Biochemist: A phenylalanine on a strand, with an aspartate just along from it, stands out at this site. The target is an adenylate/guanylate cyclase domain-containing protein, possibly just one domain of it, and the binder is a nanobody.

Target: MSAGTEQRKLAAIMFTDMVGYSALAQRNEALAIELLEEHRRLLRSIFPHHNGHEIETAGDAFLVELASALEATRCAVEIQRGLSARNQAQPPERPIQLRIGIHVGDVVHKDGKVMGDAVNIAARIEPLAEPGGICISNAVFEQVRNKVELPLVRLGEPELKNIDAPVVAIAARSRSQSNAGRWLLRPACLCWWWLTFSCF

Starting nanobody: QVQLVESGGGLVRPGGSLRLSCAASGSISSLGNIGWYRQAPGKQRELVARIFFNGYLQYADSVKGRFTISRDNAKNAVYLQMNSLKPEDTAVYYCNAKERGDGLGNYWGQGTQVTVSS

Here is the predicted structure of the unmutated complex.
């Protein structure tokens, strides 16, 4: 077999970035490192629930491959929910917030690297998410819109340099979709889904 | 340990161009990304553009279409080509590199001033 066997497949790519890490590190390096390590532990405890494969981790960023748009979206929601719950249990001056971007498309596996336009698109979509939010491409939206109960807002077609195909970024707000953790207790299973996403 | 040395800053008129350079040295094989941040007076330091270990690029929304980050592996250097500069691009620009994997390294250059004014 030739060295560096190349394999091509469809995959979901999730990019995460910790909001404000560089600014915090400038003001209080010890706290920045503590929060960085805490967020890494949380995310790595969640990736296996969705069969996520950590491609690269560098500083405040993760690049994760998942088998489908649905798994990636569910992984992102679980992460944001876990961070929301963590932040509510912490003093308000110690928040951990992420922006998450997701795209699905063809990737190439070669020499332990994951390459392809899909990775580049996910990286370009991530900054469009608000803190604590999730931004997905239209390709992801088309695969999940009938399978997840998330309020999705279309952001239009942002200009993405060095990418030929038009990409529609769609924000999903797992934390803020809830009008939020209000008091209303309801017995139905759809209410359970709503309360679960809404409260975290 | 990693050292980062920036150059190429200066004063330029609106619509002009500058090219920033960052030379990296030391244990550079440990790095997972390298790129540029900027800090304007009274604002927090913000990402401008960065390159990850696998070669993927990330840009701030405010600079898309105007700035291009590139890398020369033979020289261990990273460049930021800044075109169509605007007064709001005025800031100190810092080269930054972060360690890959479980590493905690977070390295900064000294900064180079970019001023866009008439």
């Amino acid at each position: 077999m030739s060295a560096g066997t190349e394999q091509r497949k469809l995959a979901a790519i999730m990019f995460t970035d910790m909001v404000g890490y560089s600014a915090l590190a400038q003001r209080n390096e010890a706290l920045a490192i503590e929060l960085l390590e805490e967020h890494r532990r949380l995310l790595r405890s969640i990736f296996p629930h969705h069969n996520g494969h950590e491609i690269e981790t560098a500083g405040d960023a993760f690049l994760v491959e998942l088998a489908s748009a649905l798994e990636a979206t569910r992984c992102a929601v679980e992460i944001q929910r876990g961070l929301s719950a963590r932040n509510q249990a912490q003093p308000p001056e110690r928040p951990i917030q992420l922006r998450i971007g997701i795209h699905v498309g063809d990737v190439v596996h070669k020499d332990g690297k994951v390459m392809g336009d899909a990775v580049n698109i996910a990286a370009r979509i991530e900054p469009l998410a608000e803190p604590g939010g999730i931004c997905i491409s239209n390709a992801v939206f088309e695969q999940v819109r009938n399978k997840v109960e998330l309020p999705l807002v279309r952001l239009g077609e942002p200009e993405l340099k060095n990418i030929d195909a038009p990409v529609v970024a769609i924000a999903a707000r797992s934390r803020s979709q809830s009008n939020a953790g209000r008091w209303l207790l309801r017995p139905a299973c759809l209410c359970w889904w709503w309360l679960t996403f809404s409260c975290f | 340990q990693v050292q980062l040395v920036e150059s190429g800053g200066g004063l330029v008129r609106p619509g002009g161009s500058l090219r920033l350079s960052c030379a990296a040295s030391g244990s550079i094989s440990s790095l997972g990304n390298i790129g540029w941040y900027r800090q304007a007076p009274g604002k927090q330091r913000e990402l401008v553009a960065r390159i990850f270990f696998n070669g993927y690029l990330q840009y701030a929304d405010s600079v898309k279409g105007r700035f291009t980050i590139s890398r020369d592996n033979a020289k261990n250097a990273v460049y930021l080509q800044m075109n169509s500069l605007k007064p709001e691009d005025t800031a100190v620009y810092y080269c930054n590199a972060k360690e890959r994997g479980d590493g905690l390294g977070n390295y900064w250059g000294q900064g180079t001033q970019v001023t866009v004014s008439s």

Structural biologist: Those are the target's F15 and D17. Numbering runs sequentially along each chain, without an antibody scheme. Every structure, and every verdict on binding, is computed rather than measured.

Biochemist: The first step changes Y to F at position 56 in CDR2 and L to G at 104 in CDR3. Y56 rests on the target's V119 and N120, and L104 on its I33 and E37. Does the pair improve binding, or is it a liability?

Structural biologist: It's a large predicted liability, and no reliable pose emerges. A hydroxyl and a whole hydrophobic side chain vanish together, so neither can be blamed alone.

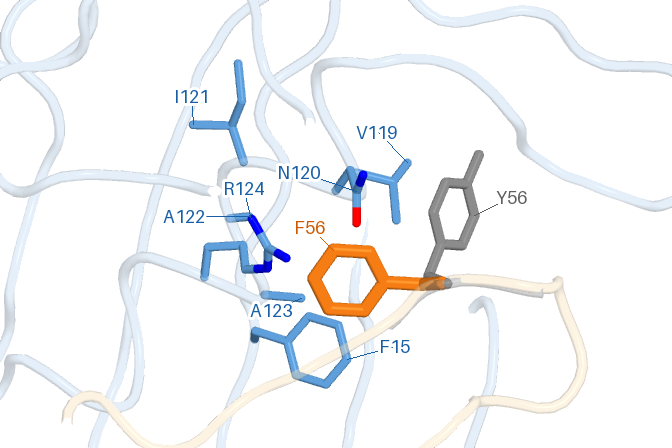
Y to F at position 56, overlaid on the earlier pose near the target's V119, N120 and R124, with the old side chain gray, the new one orange and target residues blue. Here and below, any dashes link polar atoms that lie close in one sampled model; only those that persist from model to model count as bonds in the text.

Biochemist: Next is Y to F at position 59, where the CDR2 tyrosine touches the target's R124, with L to Q at 104, beside its I33 and E37. Can this variant out-bind the starting design?

Structural biologist: No, it is predicted to fall far short, with no trustworthy placement. Both variants that lose L104 do badly, hinting that this helix wants a hydrophobic partner, but each carries another change.

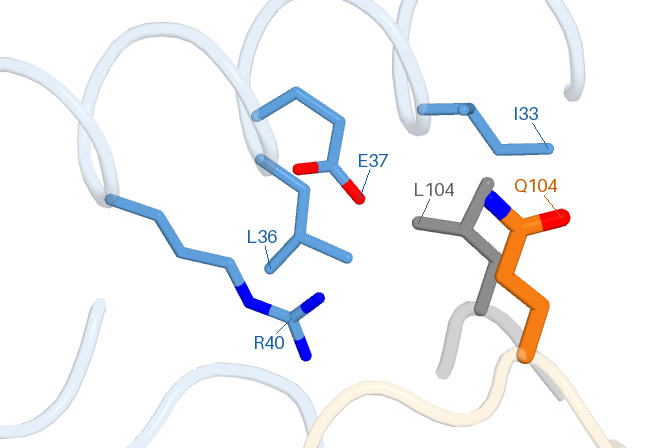
L to Q at position 104, beside the target's I33, L36, E37 and R40.

Biochemist: F52 in CDR2 lies against the target's F15 and A61. Frankly, is F to Y at position 52 bad news?

Structural biologist: Yes, predicted binding suffers badly, and the pose becomes uncertain. Only a hydroxyl is added, so this nonpolar spot probably lacks room for it or a partner to bond with.

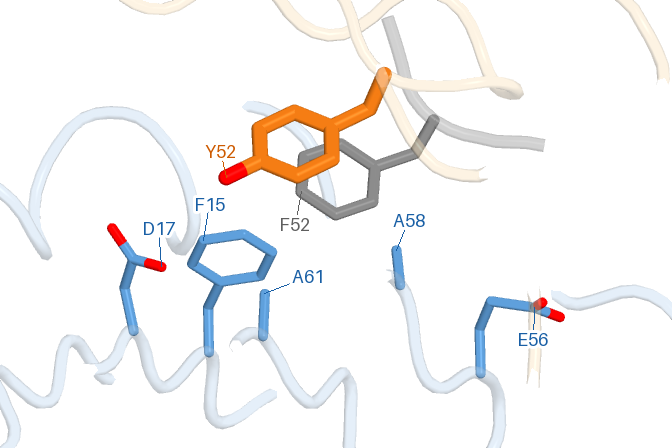
F to Y at position 52, near the target's F15, D17 and A61.

Biochemist: In CDR2, F53 grazes the target's E56 and K113, while Y56 meets its V119 and N120. With F to W at position 53 and Y to K at 56, would the complex be more or less stable?

Structural biologist: Much less stable, by prediction, with no convincing arrangement. Extra bulk or a charge replacing a ring could be responsible. The starting design remains the best design so far.

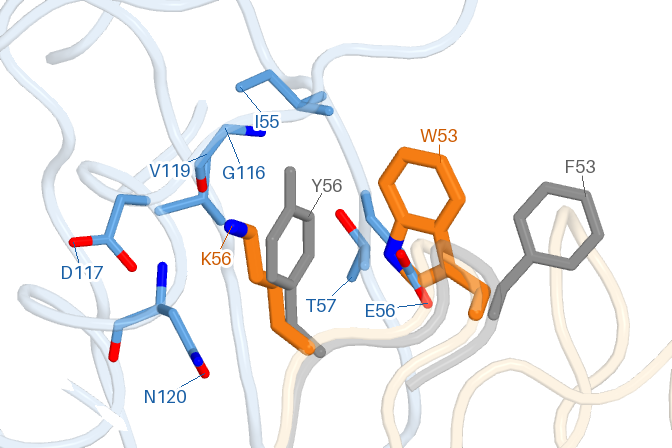
F to W at position 53 and Y to K at 56, overlaid on the earlier pose near the target's E56, V119 and N120.

Biochemist: Now N to F at position 54 and Q to R at 58, both in CDR2. N54 hydrogen-bonds to the target's E56. Q58 bonds to its E126 and A123 backbone, and touches P127. Improvement or liability?

Structural biologist: A predicted improvement, and both carry forward. F54 nestles among the target's F15, L63, V119 and A123. R58 keeps the A123 and P127 contacts and forms salt bridges with D17 and E126. The binder's F53 also settles onto the target's T57, A58 and L63, though a few contacts elsewhere go. A ring in a hydrophobic patch and a positive charge between acids both make sense, but this step can't divide the credit.

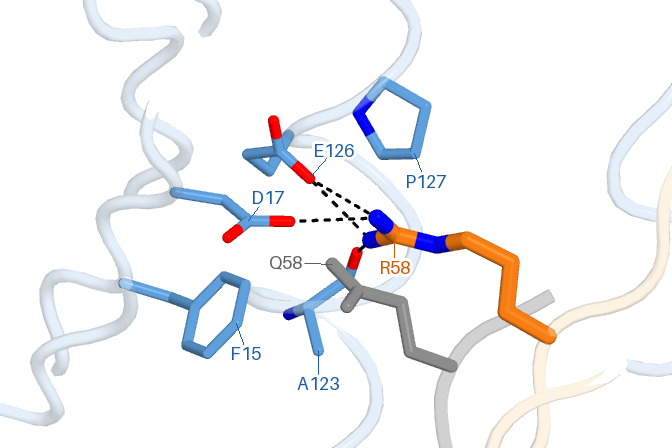
Q to R at position 58, among the target's D17, A123, E126 and P127.

Biochemist: K98 in CDR3 touches the target's Y21 and G59 and hydrogen-bonds to its S22. Can K to E at position 98 beat the best design so far?

Structural biologist: Yes, by a wide predicted margin, so it stays. E98 keeps the S22 bond and G59 contact, and the binder's W108 gains packing against S22 and Q26. Yet E98 sits near the target's D60, a like charge, so the contacts don't readily explain a gain this large.

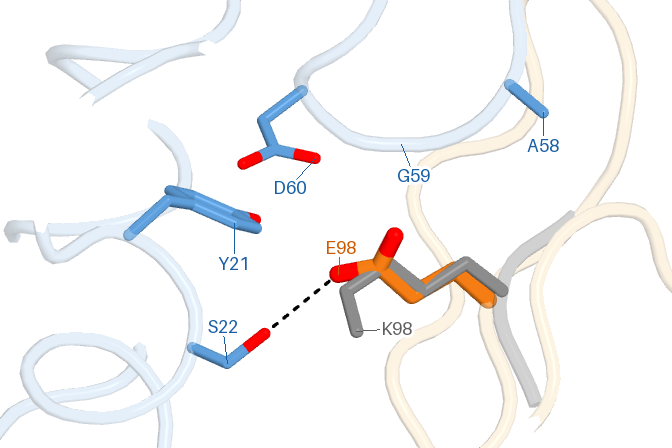
K to E at position 98, near the target's Y21, S22, G59 and D60.

Biochemist: The binder's Y56 now lies on the target's A123 and R124. Is Y to W at position 56 bad news?

Structural biologist: Yes, modelled binding drops sharply. W56 still touches both and adds N120, so lost contact isn't the explanation. The larger ring may fit awkwardly against this helix.

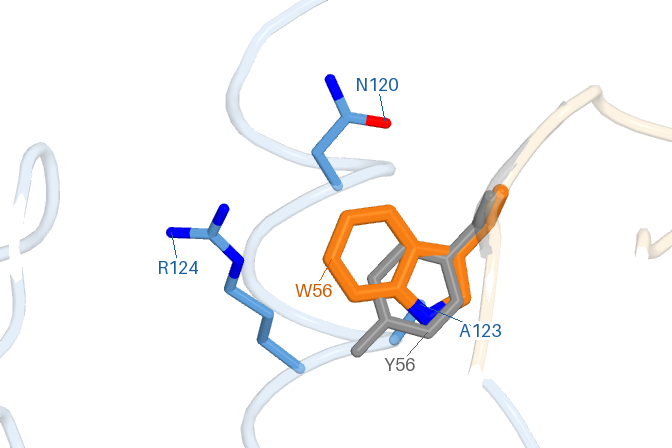
Y to W at position 56, beside the target's N120, A123 and R124.

Biochemist: If Y to I at position 56 replaced that same tyrosine on the target's A123 and R124, would the complex be more or less stable?

Structural biologist: Less stable in the prediction, though less drastically. I56 only brushes the target's N120 and A123, and the binder's F54 loses the target's L63. Tyrosine seems to have the right reach and shape, and it stays.

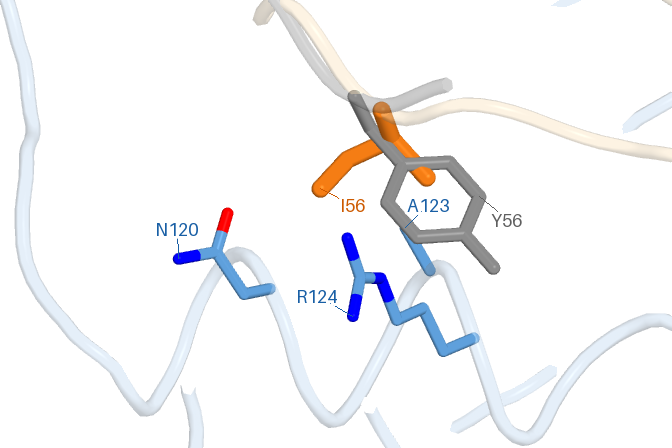
Y to I at position 56, near the target's N120, A123 and R124.

Biochemist: N33 in CDR1 hydrogen-bonds to the backbone of the target's A58. Does N to H at position 33 help or hinder?

Structural biologist: It's a large predicted liability. H33 keeps the bond and presses against A58, but the binder's F53 loses the target's T57, and its G101 loses a backbone bond to the target's R40. The ring may nudge the neighbouring loops out of place.

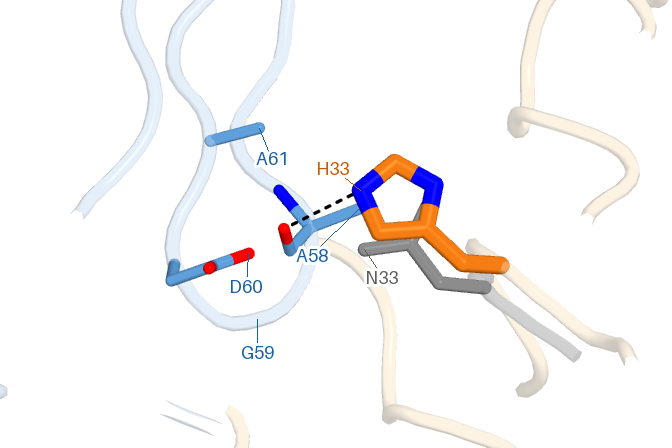
N to H at position 33, beside the target's A58, G59 and D60.

Biochemist: N96 in CDR3 makes only glancing contact with the target's S22. Can N to Y at position 96 out-bind the best design so far?

Structural biologist: Yes, it is predicted to, and it carries forward. Y96 leans on S22, apparently filling spare space. The binder's E98 trades its S22 bond for contact with the target's Y21, while L104 reaches the target's L36 and N33 tucks against its A58.

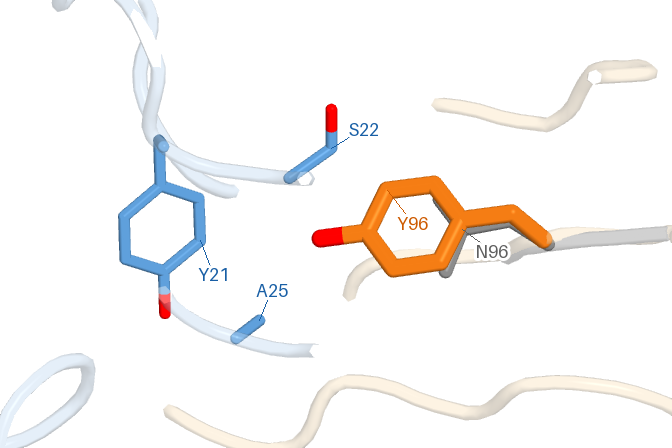
N to Y at position 96, near the target's Y21, S22 and A25.

Biochemist: The binder's R58 bridges the target's D17 and E126 and contacts its A123 and P127. Is R to E at position 58 bad news?

Structural biologist: Yes, predicted binding suffers heavily, with no dependable pose. A carboxylate between those acids would presumably swap attraction for repulsion.

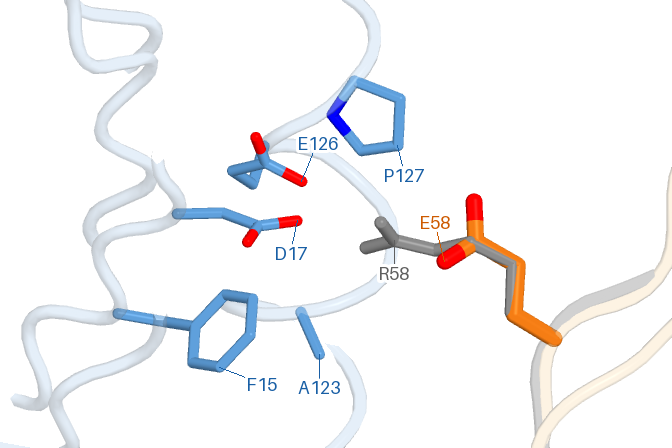
R to E at position 58, overlaid on the earlier pose near the target's D17, E126 and P127.

Biochemist: N106 in CDR3 hydrogen-bonds to the target's Y21 and touches its A25. With N to M at position 106, is the complex more or less stable?

Structural biologist: About equally stable, as computed, so N106 stays. M106 stretches across the target's Y21, A25, E29, A32 and I33, but the added packing may only repay the lost hydrogen bond.

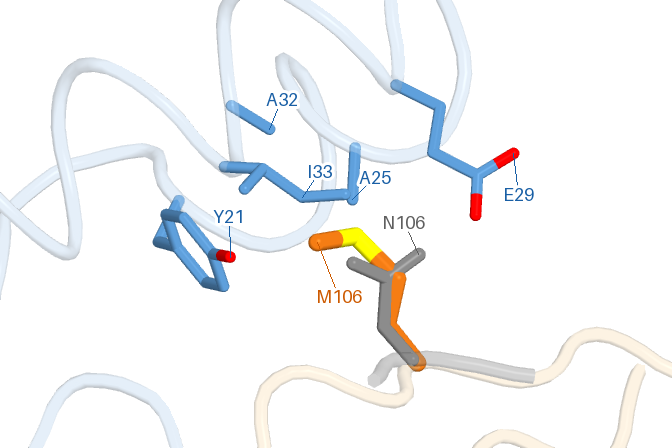
N to M at position 106, along the target's Y21, A25, E29, A32 and I33.

Biochemist: G101 in CDR3 uses its backbone to bond with the target's R40 and the backbone of its T57. Is G to W at position 101 an improvement or a liability?

Structural biologist: A large liability in the model. W101 keeps those bonds and touches the target's I55 and E56, but the binder's D102 loses its backbone bond to R40. The loop may need glycine's small size or flexibility.

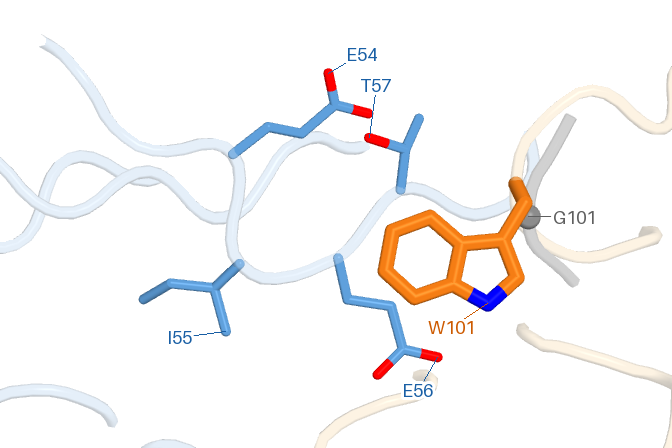
G to W at position 101, beside the target's I55, E56 and T57.

Biochemist: The binder's F54 sits among the target's F15, L63, V119 and A123. Can F to Q at position 54 surpass the best design so far?

Structural biologist: No, it is expected to fall short. Q54 hydrogen-bonds to the target's E56, as the original asparagine does, and gives up the hydrophobic contacts. The binder's Y56 shifts from the target's A123 and R124 to V119. This suggests the ring contributes in its own right.

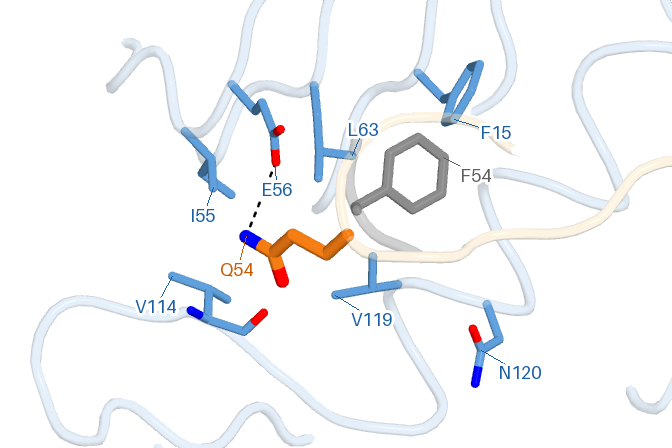
F to Q at position 54, near the target's F15, E56, L63 and V119.

Biochemist: Back to the binder's N106, bonded to the target's Y21 and touching its A25. Is N to Y at position 106 bad news?

Structural biologist: Yes, predicted binding falls steeply. Y106 bonds to the A25 backbone and meets E29 but leaves Y21, and the binder's N33, E98 and W108 all lose some packing. Since flexible methionine is tolerated, a rigid ring may be what disturbs the fit.

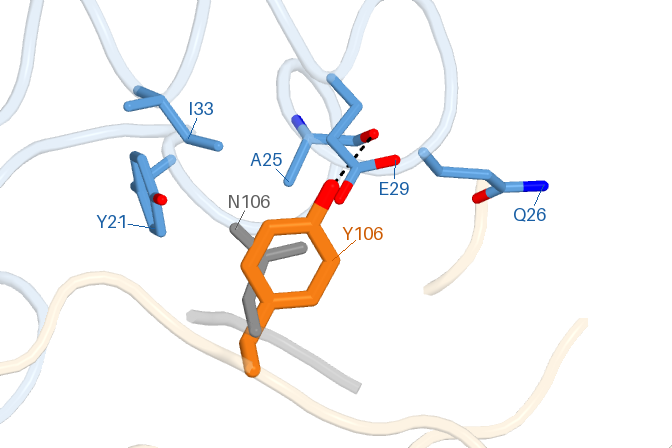
N to Y at position 106, near the target's Y21, A25 and E29.

Biochemist: The binder's F53 now covers the target's E56, T57, A58, A61 and L63. Would F to L at position 53 make the complex more or less stable?

Structural biologist: Far less stable, by prediction, and the binder has no credible placement. Leucine probably can't cover these strands as a flat ring does.

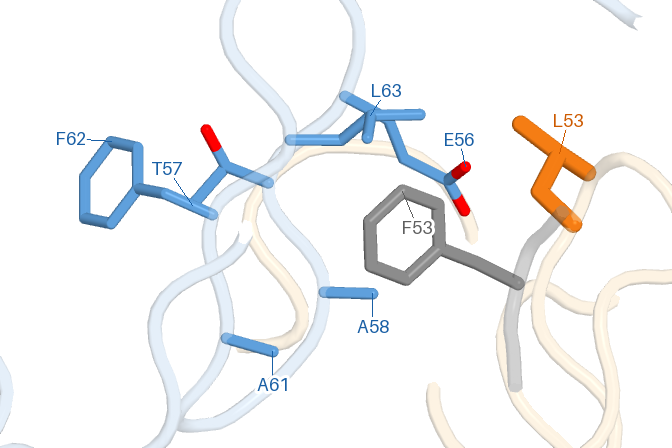
F to L at position 53, near the target's E56, T57, A58, A61 and L63.

Biochemist: Which design comes out best overall?

Structural biologist: The one with N to F at position 54, Q to R at 58, N to Y at 96 and K to E at 98. Its predicted binding is far better than the start's, and its modelled interface is confident.

Final nanobody: QVQLVESGGGLVRPGGSLRLSCAASGSISSLGNIGWYRQAPGKQRELVARIFFFGYLRYADSVKGRFTISRDNAKNAVYLQMNSLKPEDTAVYYCYAEERGDGLGNYWGQGTQVTVSS

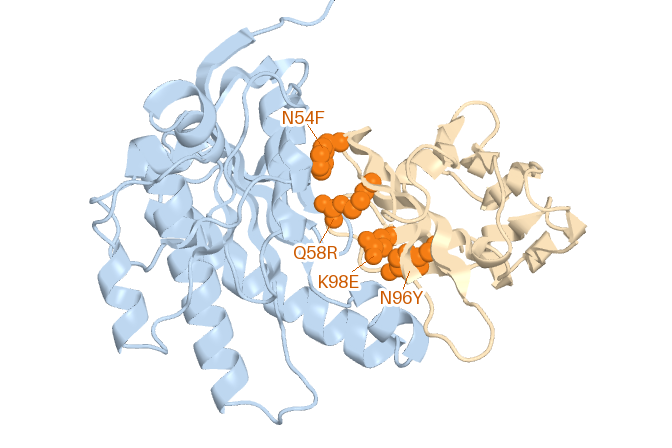
The whole final complex, with the target pale blue, the binder pale orange and side chains that differ from the start as orange spheres.

Biochemist: So what does this target want from a binder?

Structural biologist: The predictions favor phenylalanines at binder positions 52, 53 and 54, covering the target's patch around F15 and L63, with tyrosine at 56 against its helix and arginine at 58 between its D17 and E126. In CDR3 they favor tyrosine at 96 by the target's S22, glutamate at 98 for unclear reasons, and glycine at 101, where the loop pairs with the target's backbone. Leucine at 104 looks useful, though it is never changed alone. Asparagine suits 33, and either asparagine or methionine suits 106.

They argue against an acid at 58, a hydroxyl at 52, leucine at 53, a polar amide at 54, tryptophan or isoleucine at 56, and rings at 33, 101 or 106, where new contacts appear to cost existing ones.